Engineer: A glutamate in one target loop sits ringed by positive side chains from my antibody Fv. The target is an AsnC/Lrp transcription regulator ligand binding domain-containing protein from a Candidatus Bathyarchaeota archaeon.

Target: MRAYILVDIQPGRESDILTHLATVEGIVYADVVHGAFDLVVVLEGDPETIDKTIMRIRRLPYVKKTESMLSFHPTSWEELSYELSSGTMAKSRVERT

Starting Fv: VH: QVQLVQSGAELKKPGSSVKVSCKASGYNIADSVINWVKQAPGQGLEWIGRINLYFDETHYNQDFKDKATLTVDKSTNTAYMELSSLRSEDTAVYYCARRLFTRFADWGQGTLVTVSS VL: DIQMTQSPSTLSASVGDRVTITCKASENVGNTVSWYQQKPGKAPKLLIYGASTLQTGVPSRFSGSGSGTDFTLTISSLQPDDFATYYCGQKSYYSFTFGQGTKVEVK

Modelled complex:
Amino acid sequence: MRAYILVDIQPGRESDILTHLATVEGIVYADVVHGAFDLVVVLEGDPETIDKTIMRIRRLPYVKKTESMLSFHPTSWEELSYELSSGTMAKSRVERT
Amino acid sequence: QVQLVQSGAELKKPGSSVKVSCKASGYNIADSVINWVKQAPGQGLEWIGRINLYFDETHYNQDFKDKATLTVDKSTNTAYMELSSLRSEDTAVYYCARRLFTRFADWGQGTLVTVSS
Amino acid sequence: DIQMTQSPSTLSASVGDRVTITCKASENVGNTVSWYQQKPGKAPKLLIYGASTLQTGVPSRFSGSGSGTDFTLTISSLQPDDFATYYCGQKSYYSFTFGQGTKVEVK
């Protein structure tokens, strides 16, 4: 399972927080962004380790706010489109619901 | 300028122990995850375990939990790996490495431990 | 634990060849794969992380691809400096697993 965590931090602390994020076990990637949030953090793991990782991020110094977005189906749009056009995915989606 | 400098080669007898050091420079080891890797002669890389100093956590490969002990001395910026009850199959080069996210970005030069009777 | 299976174990190539090394994970690991180069008597050197991101200072002839279970390291035009052993590595939450290695040697 993959999760995308939007992180708002104290201004000017981007380098400090990236150093700490690099130590967090469930984090696979982080990027400095411009907008309503300061960082995008990508997590991979099962639901338990994702939750544990989110809780650790929230407790890091200079973290003000986080917003979590969970992905339960990491299939690419290209792969999914191929499967739907071949008819195999339509049956699978019915069985999954 | 991040550097990891390991202690020198060790020649040991079976049943003894050895403590390999890994001194960090260019960063504070307390904000790091130090991993240890074994490479037996002519063989591949095998992860031993890690010590996460930011969260005060240690995790071992199950195959090494009764063999290796990972510690740190923050005052000297040095990580340690102790191998106990040495046997001939413990003969290997041992590396320390700093983990960033999912990768080993910086490696020590390696320490050869030879166990012979 | 996750197993990483590399192939081939040994590869003979000439300078200028396109070299492809594969690594297969025993389960879906997303993109949590890295690639390392090791020369005799030297520590491993990081080449690729996040399956496809080139480490700073690594020549652009190296590239990585894949996600899920199947991963590939490619050297677009082999150079004399590229004769070495290559390892994939995978990080899970609790562990790190290496492939068994691929030796690239002179044909």

Analyst: That is E25, which forms salt bridges with HC R50, HC R99 and LC K91. HC and LC mark the binder's heavy and light chains, unprefixed residues are the target's, and numbering is sequential along each chain. All structures and outcomes here are computed predictions, plausible but unverified by measurement.

Engineer: Does HC F55I reduce binding to the target?

Analyst: Yes, it sharply reduces predicted binding. The phenylalanine rests against V24 and R56, whereas isoleucine only grazes E25 and R56. A broad ring seems to suit this surface, and a new hydrogen bond from LC Y93 to R56 doesn't compensate.

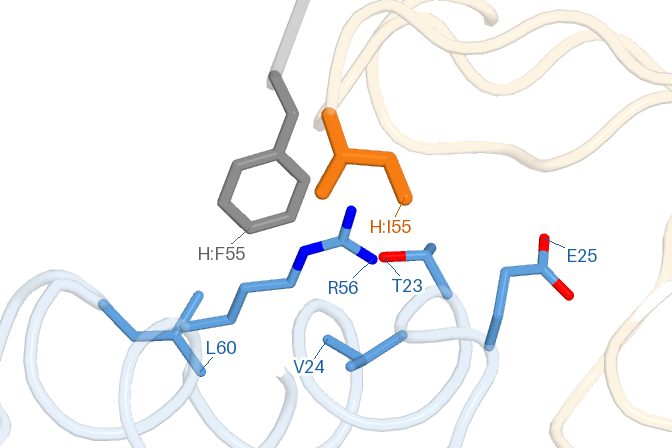
HC F55I, with the old side chain gray, the new one orange, and target residues including V24, R56 and L60 blue. In every panel, a dashed line is a polar contact in that particular model; some don't hold up in repeat predictions, and the text doesn't count them.

Engineer: I'm worried HC R103Y might wreck binding. Should I be?

Analyst: No, it is predicted to enhance it. Neither side chain holds a steady contact with the target, so the contacts don't explain why. This mutant becomes the template, the design that further substitutions build on.

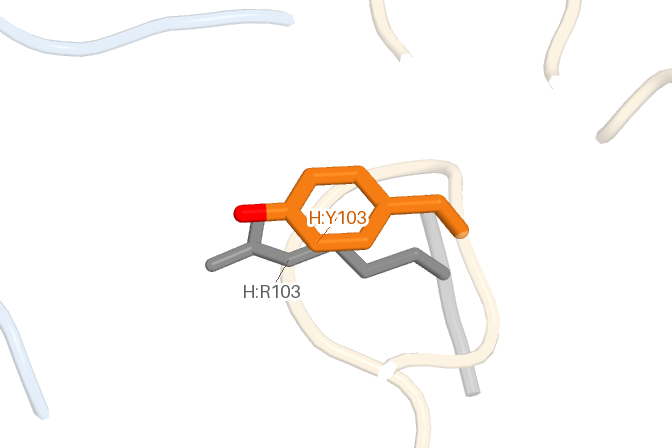
HC R103Y, with no target residue near enough to draw.

Engineer: Does binding survive HC V33F intact?

Analyst: No, it weakens greatly in the model. Valine sits against T23, and the mutant cannot be placed reliably on the target. The ring may be too bulky, though that is a guess.

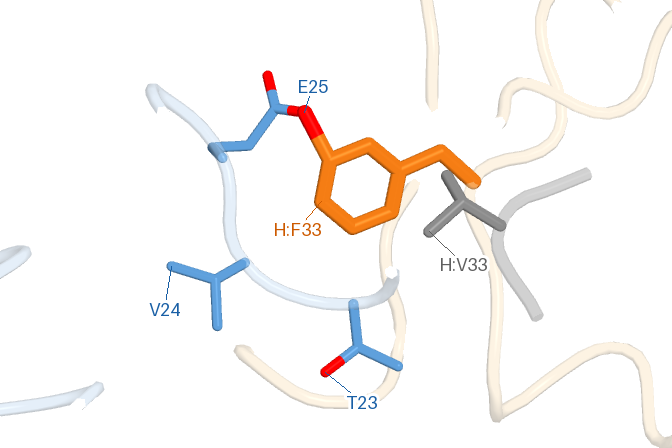
HC V33F beside target T23, V24 and E25.

Engineer: Your verdict on LC G30S + LC Y93F: help, hindrance or neither?

Analyst: A predicted hindrance. Where glycine only brushes E44, serine hydrogen-bonds to it and R2, and phenylalanine keeps tyrosine's packing against E25, G26 and T49. Losing glycine's flexibility or tyrosine's hydroxyl might be costly, but the contacts don't account for the decline.

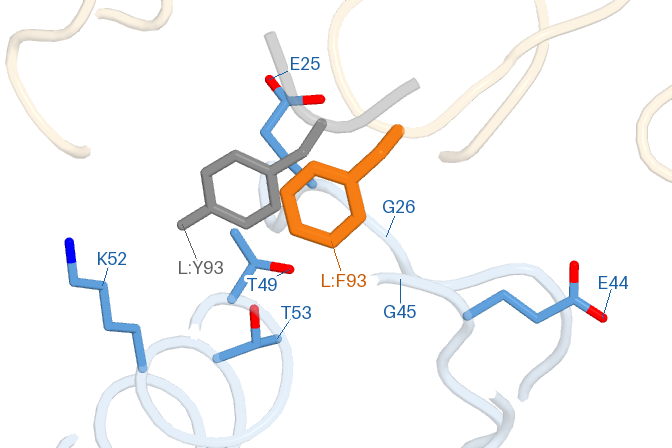
LC Y93F among target residues including E25, G26, T49 and K52.

Engineer: Predict the consequence of LC N31T + LC T32R for target engagement.

Analyst: Probably stronger engagement. LC N31 only skims R2 and V28, while its replacement hydrogen-bonds to R2 and E44, engaging E44 through its backbone too. LC R32 keeps the V28 packing and adds a salt bridge to E44. Giving that acid polar and positive partners plausibly helps, though neither substitution is isolated. Both join the template.

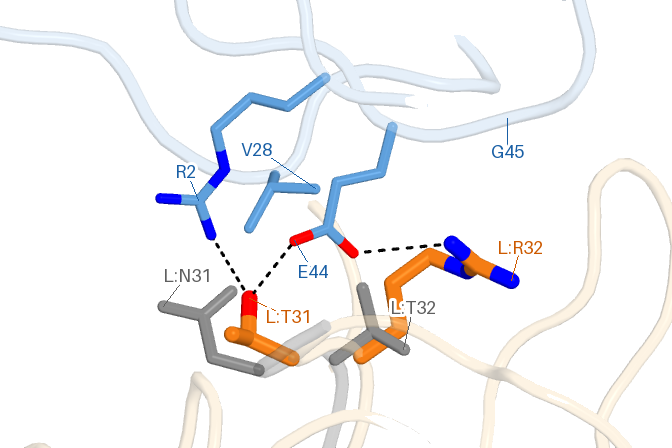
LC N31T + LC T32R with target R2, V28, E44 and G45.

Engineer: Say we put in HC R99V. Gain, loss or no real change?

Analyst: A large predicted loss. Arginine pairs with E25 and hydrogen-bonds to the backbone of A22 and T23. Short, uncharged valine does neither, which likely explains the drop. HC N52 also loses its hydrogen bond to E25.

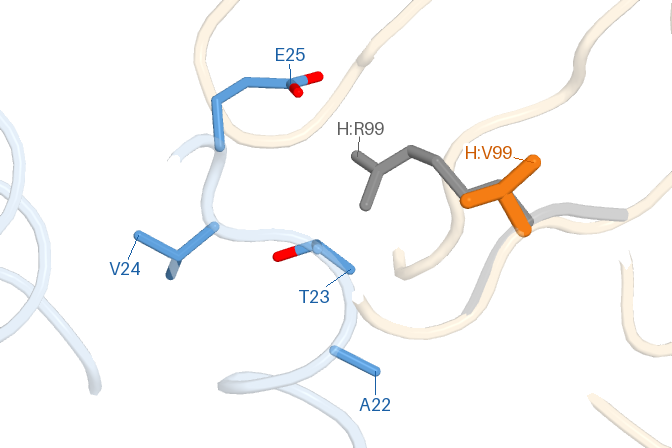
HC R99V beside target A22, T23, V24 and E25.

Engineer: Does HC R99S + HC L100F + LC Y94F reduce binding?

Analyst: Yes, modelled binding falls steeply. Serine gives up arginine's salt bridge and backbone bonds, HC F100 meets A22 as leucine does, and LC F94 lacks the hydroxyl for bonding to K52. The valine mutant suggests that losing the arginine could be enough.

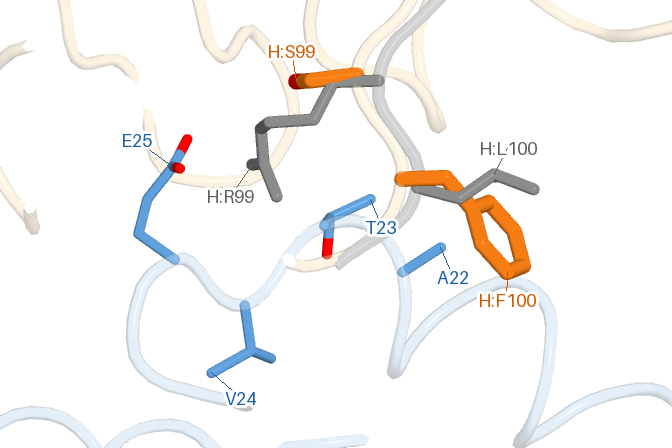
HC R99S + HC L100F with target A22 through E25.

Engineer: Should I worry that HC T102G might wreck binding?

Analyst: Yes, binding is predicted to worsen greatly. Threonine's contact with V28 disappears, and neighbouring HC F101 loses Y29. Glycine may both remove packing and loosen the loop.

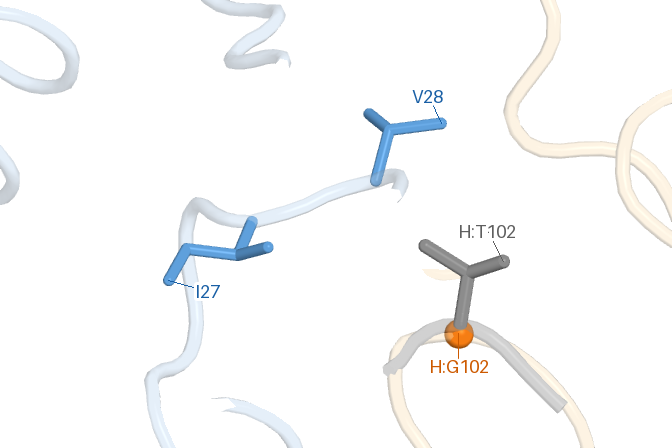
HC T102G near target I27 and V28.

Engineer: Does binding come through HC F101L intact?

Analyst: No, it is expected to weaken severely. Phenylalanine lies across L21, A22 and I27 through A30, with its backbone bonded to that of A22. With leucine the binder shifts, and this residue meets M1, P47, D51 and L70 instead. The ring apparently anchors the pose in a way hydrophobicity alone cannot.

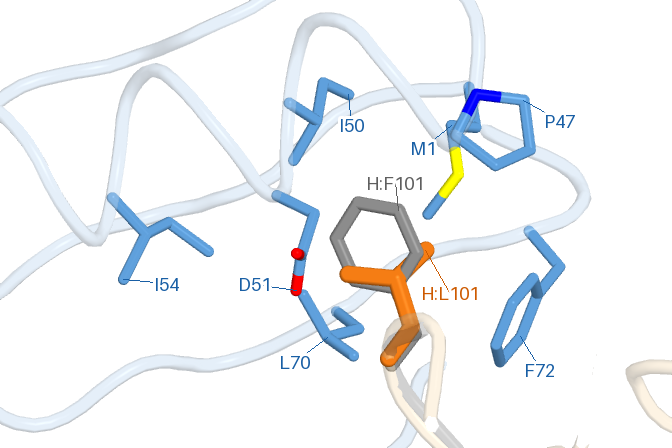
HC F101L, with the old binder laid onto the new pose, near target M1, P47, D51 and L70.

Engineer: Is HC R50S + HC E57I a help, a hindrance or neither?

Analyst: A hindrance, by prediction. Serine drops the salt bridge to E25, and isoleucine drops the one to R56. New contacts elsewhere, including HC F55 against L60, seem not to repay the lost charge pairing. I can't divide the cost between the substitutions.

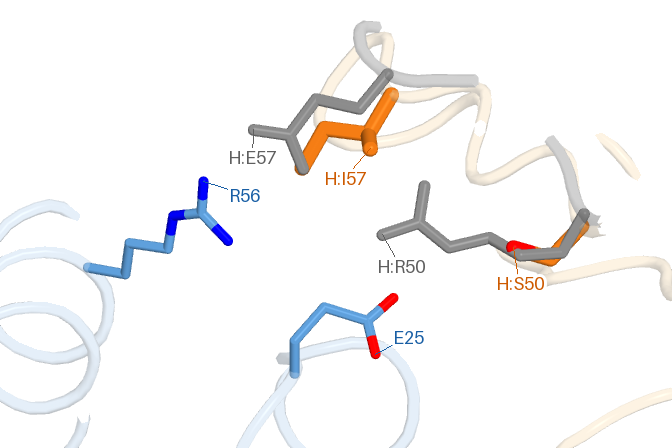
HC R50S + HC E57I with target E25 and R56.

Engineer: What do you predict for engagement with HC F55E + HC E57Q + LC Y93R?

Analyst: Probably much weaker engagement. The R56 salt bridge passes from HC position 57 to 55, at the expense of the ring's packing. LC R93 keeps T49, loses E25 and G26, and brings positive charge close to K52. Lost packing and repulsion may both contribute.

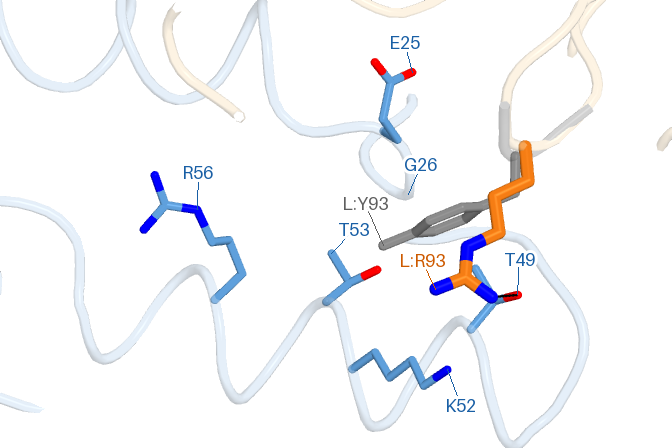
LC Y93R among target residues including E25, T49, K52 and R56.

Engineer: Say we engineer in HC L53V + LC V29P + LC Y94D. Gain, loss or no real change?

Analyst: A predicted gain, and all three enter the template. HC position 53 still has no steady contact, LC position 29 still just grazes E44, and LC D94 loses tyrosine's hydrogen bond to K52, so their own contacts don't explain it. The benefit may be indirect, since HC D31 now settles against T19, HC R50 against E25 and HC F55 against L60.

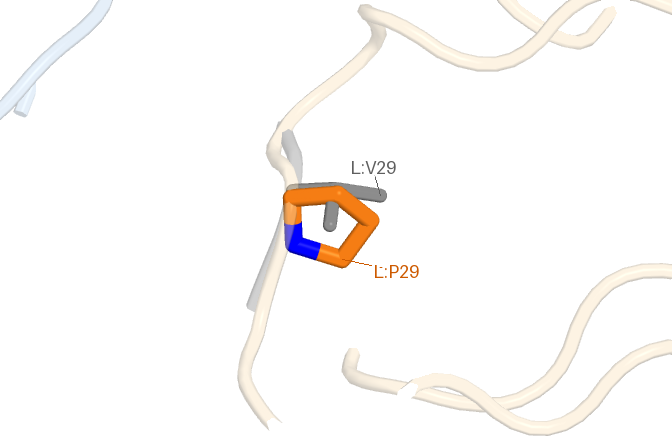
LC V29P, with no target residue close enough to show.

Engineer: Does HC S32H + HC F101G + LC T31R reduce binding?

Analyst: Yes, heavily in the prediction, with no trustworthy pose to inspect. In the template, HC S32 brushes T23, HC F101 covers A22 and I27 through A30, and LC T31 hydrogen-bonds to E44. Given the leucine mutant, the missing ring is a natural suspect, but the other substitutions may matter too.

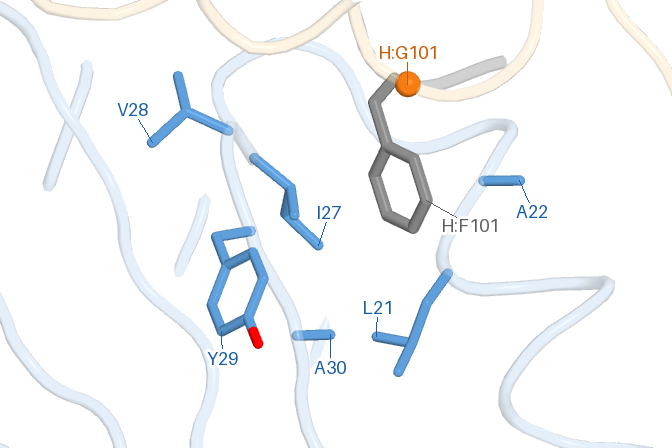
HC F101G with target L21, A22 and I27 through A30.

Engineer: I'm worried about HC R50N + HC F55I. Should I be?

Analyst: Yes, computed binding is far worse. Asparagine loses the E25 salt bridge, isoleucine leaves V24 and L60 and scarcely reaches R56, and the binder shifts. That fits the result for HC F55I alone.

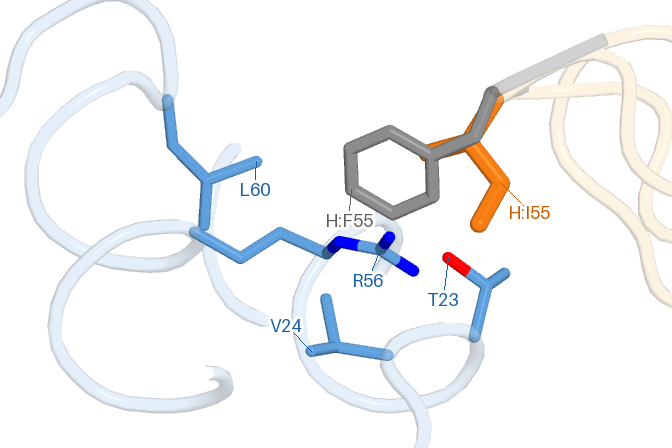
HC F55I near target T23, V24, R56 and L60.

Engineer: Does binding survive HC V33I + HC Y54M + LC R32L intact?

Analyst: No, predicted binding weakens greatly. Isoleucine still meets T23. Methionine keeps tyrosine's packing with H20, but loses the hydrogen bond to it and the contacts with T23 and L60. Leucine retains V28 but cannot pair with E44. Hydrogen bonds from HC N52 to E25 and HC R99 to T23 also go, so the damage may be shared.

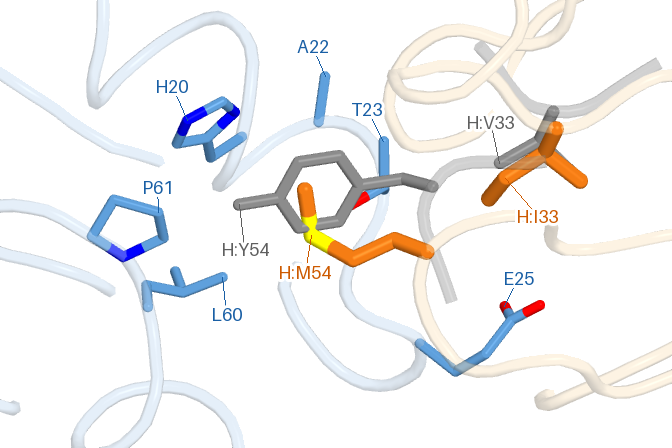
HC V33I + HC Y54M with target residues including H20, T23 and L60.

Engineer: And your verdict on HC S32L: help, hindrance or neither?

Analyst: A major hindrance in the model. Serine makes only glancing contact with T23, and leucine holds none steadily. Yet the binder moves, and HC Y54 loses its H20 hydrogen bond and T23 packing. The added bulk perhaps disturbs the neighbouring loops.

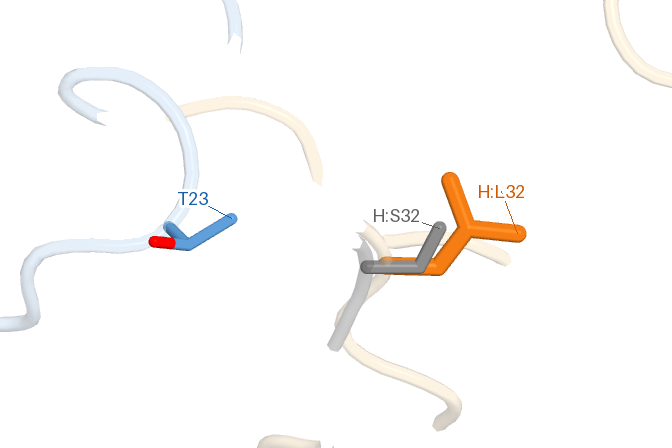
HC S32L beside target T23.

Engineer: Which design comes out best overall?

Analyst: The template carrying HC L53V + HC R103Y + LC V29P + LC N31T + LC T32R + LC Y94D. It is predicted to bind far better than the start, with a confidently modelled interface.

Final Fv: VH: QVQLVQSGAELKKPGSSVKVSCKASGYNIADSVINWVKQAPGQGLEWIGRINVYFDETHYNQDFKDKATLTVDKSTNTAYMELSSLRSEDTAVYYCARRLFTYFADWGQGTLVTVSS VL: DIQMTQSPSTLSASVGDRVTITCKASENPGTRVSWYQQKPGKAPKLLIYGASTLQTGVPSRFSGSGSGTDFTLTISSLQPDDFATYYCGQKSYDSFTFGQGTKVEVK

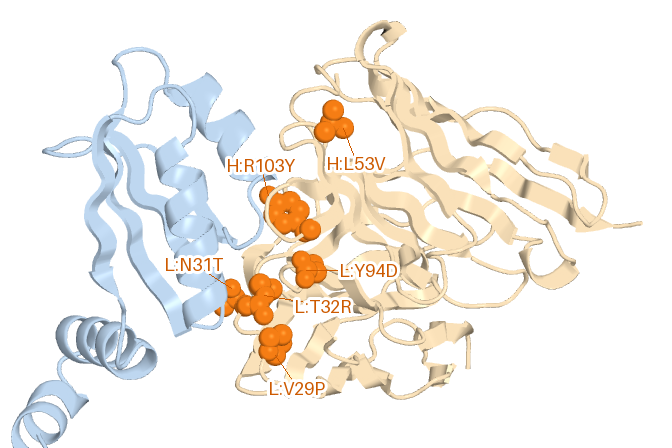
The whole final complex, with the target pale blue, the binder pale orange and side chains that differ from the start as orange spheres.

Engineer: So what does this target want from a binder?

Analyst: The predictions favor positive charge around E25, from HC R99, HC R50 and LC K91, with HC N52 adding a hydrogen bond. They favor aromatic rings at HC 101, over A22 and I27 through A30, and at HC 55, against V24, R56 and L60. Compact side chains suit HC 33 and HC 102, with valine against T23 and threonine against V28.

Combined mutants give less direct support to LC T31 and LC R32 at E44, HC E57 opposite R56, and tyrosines at HC 54 and LC 93. The predictions argue against trading those phenylalanines for aliphatic residues, stripping charge from around E25, adding bulk at HC 32 or HC 33, putting glycine at HC 102 and, more tentatively, placing a positive charge beside K52.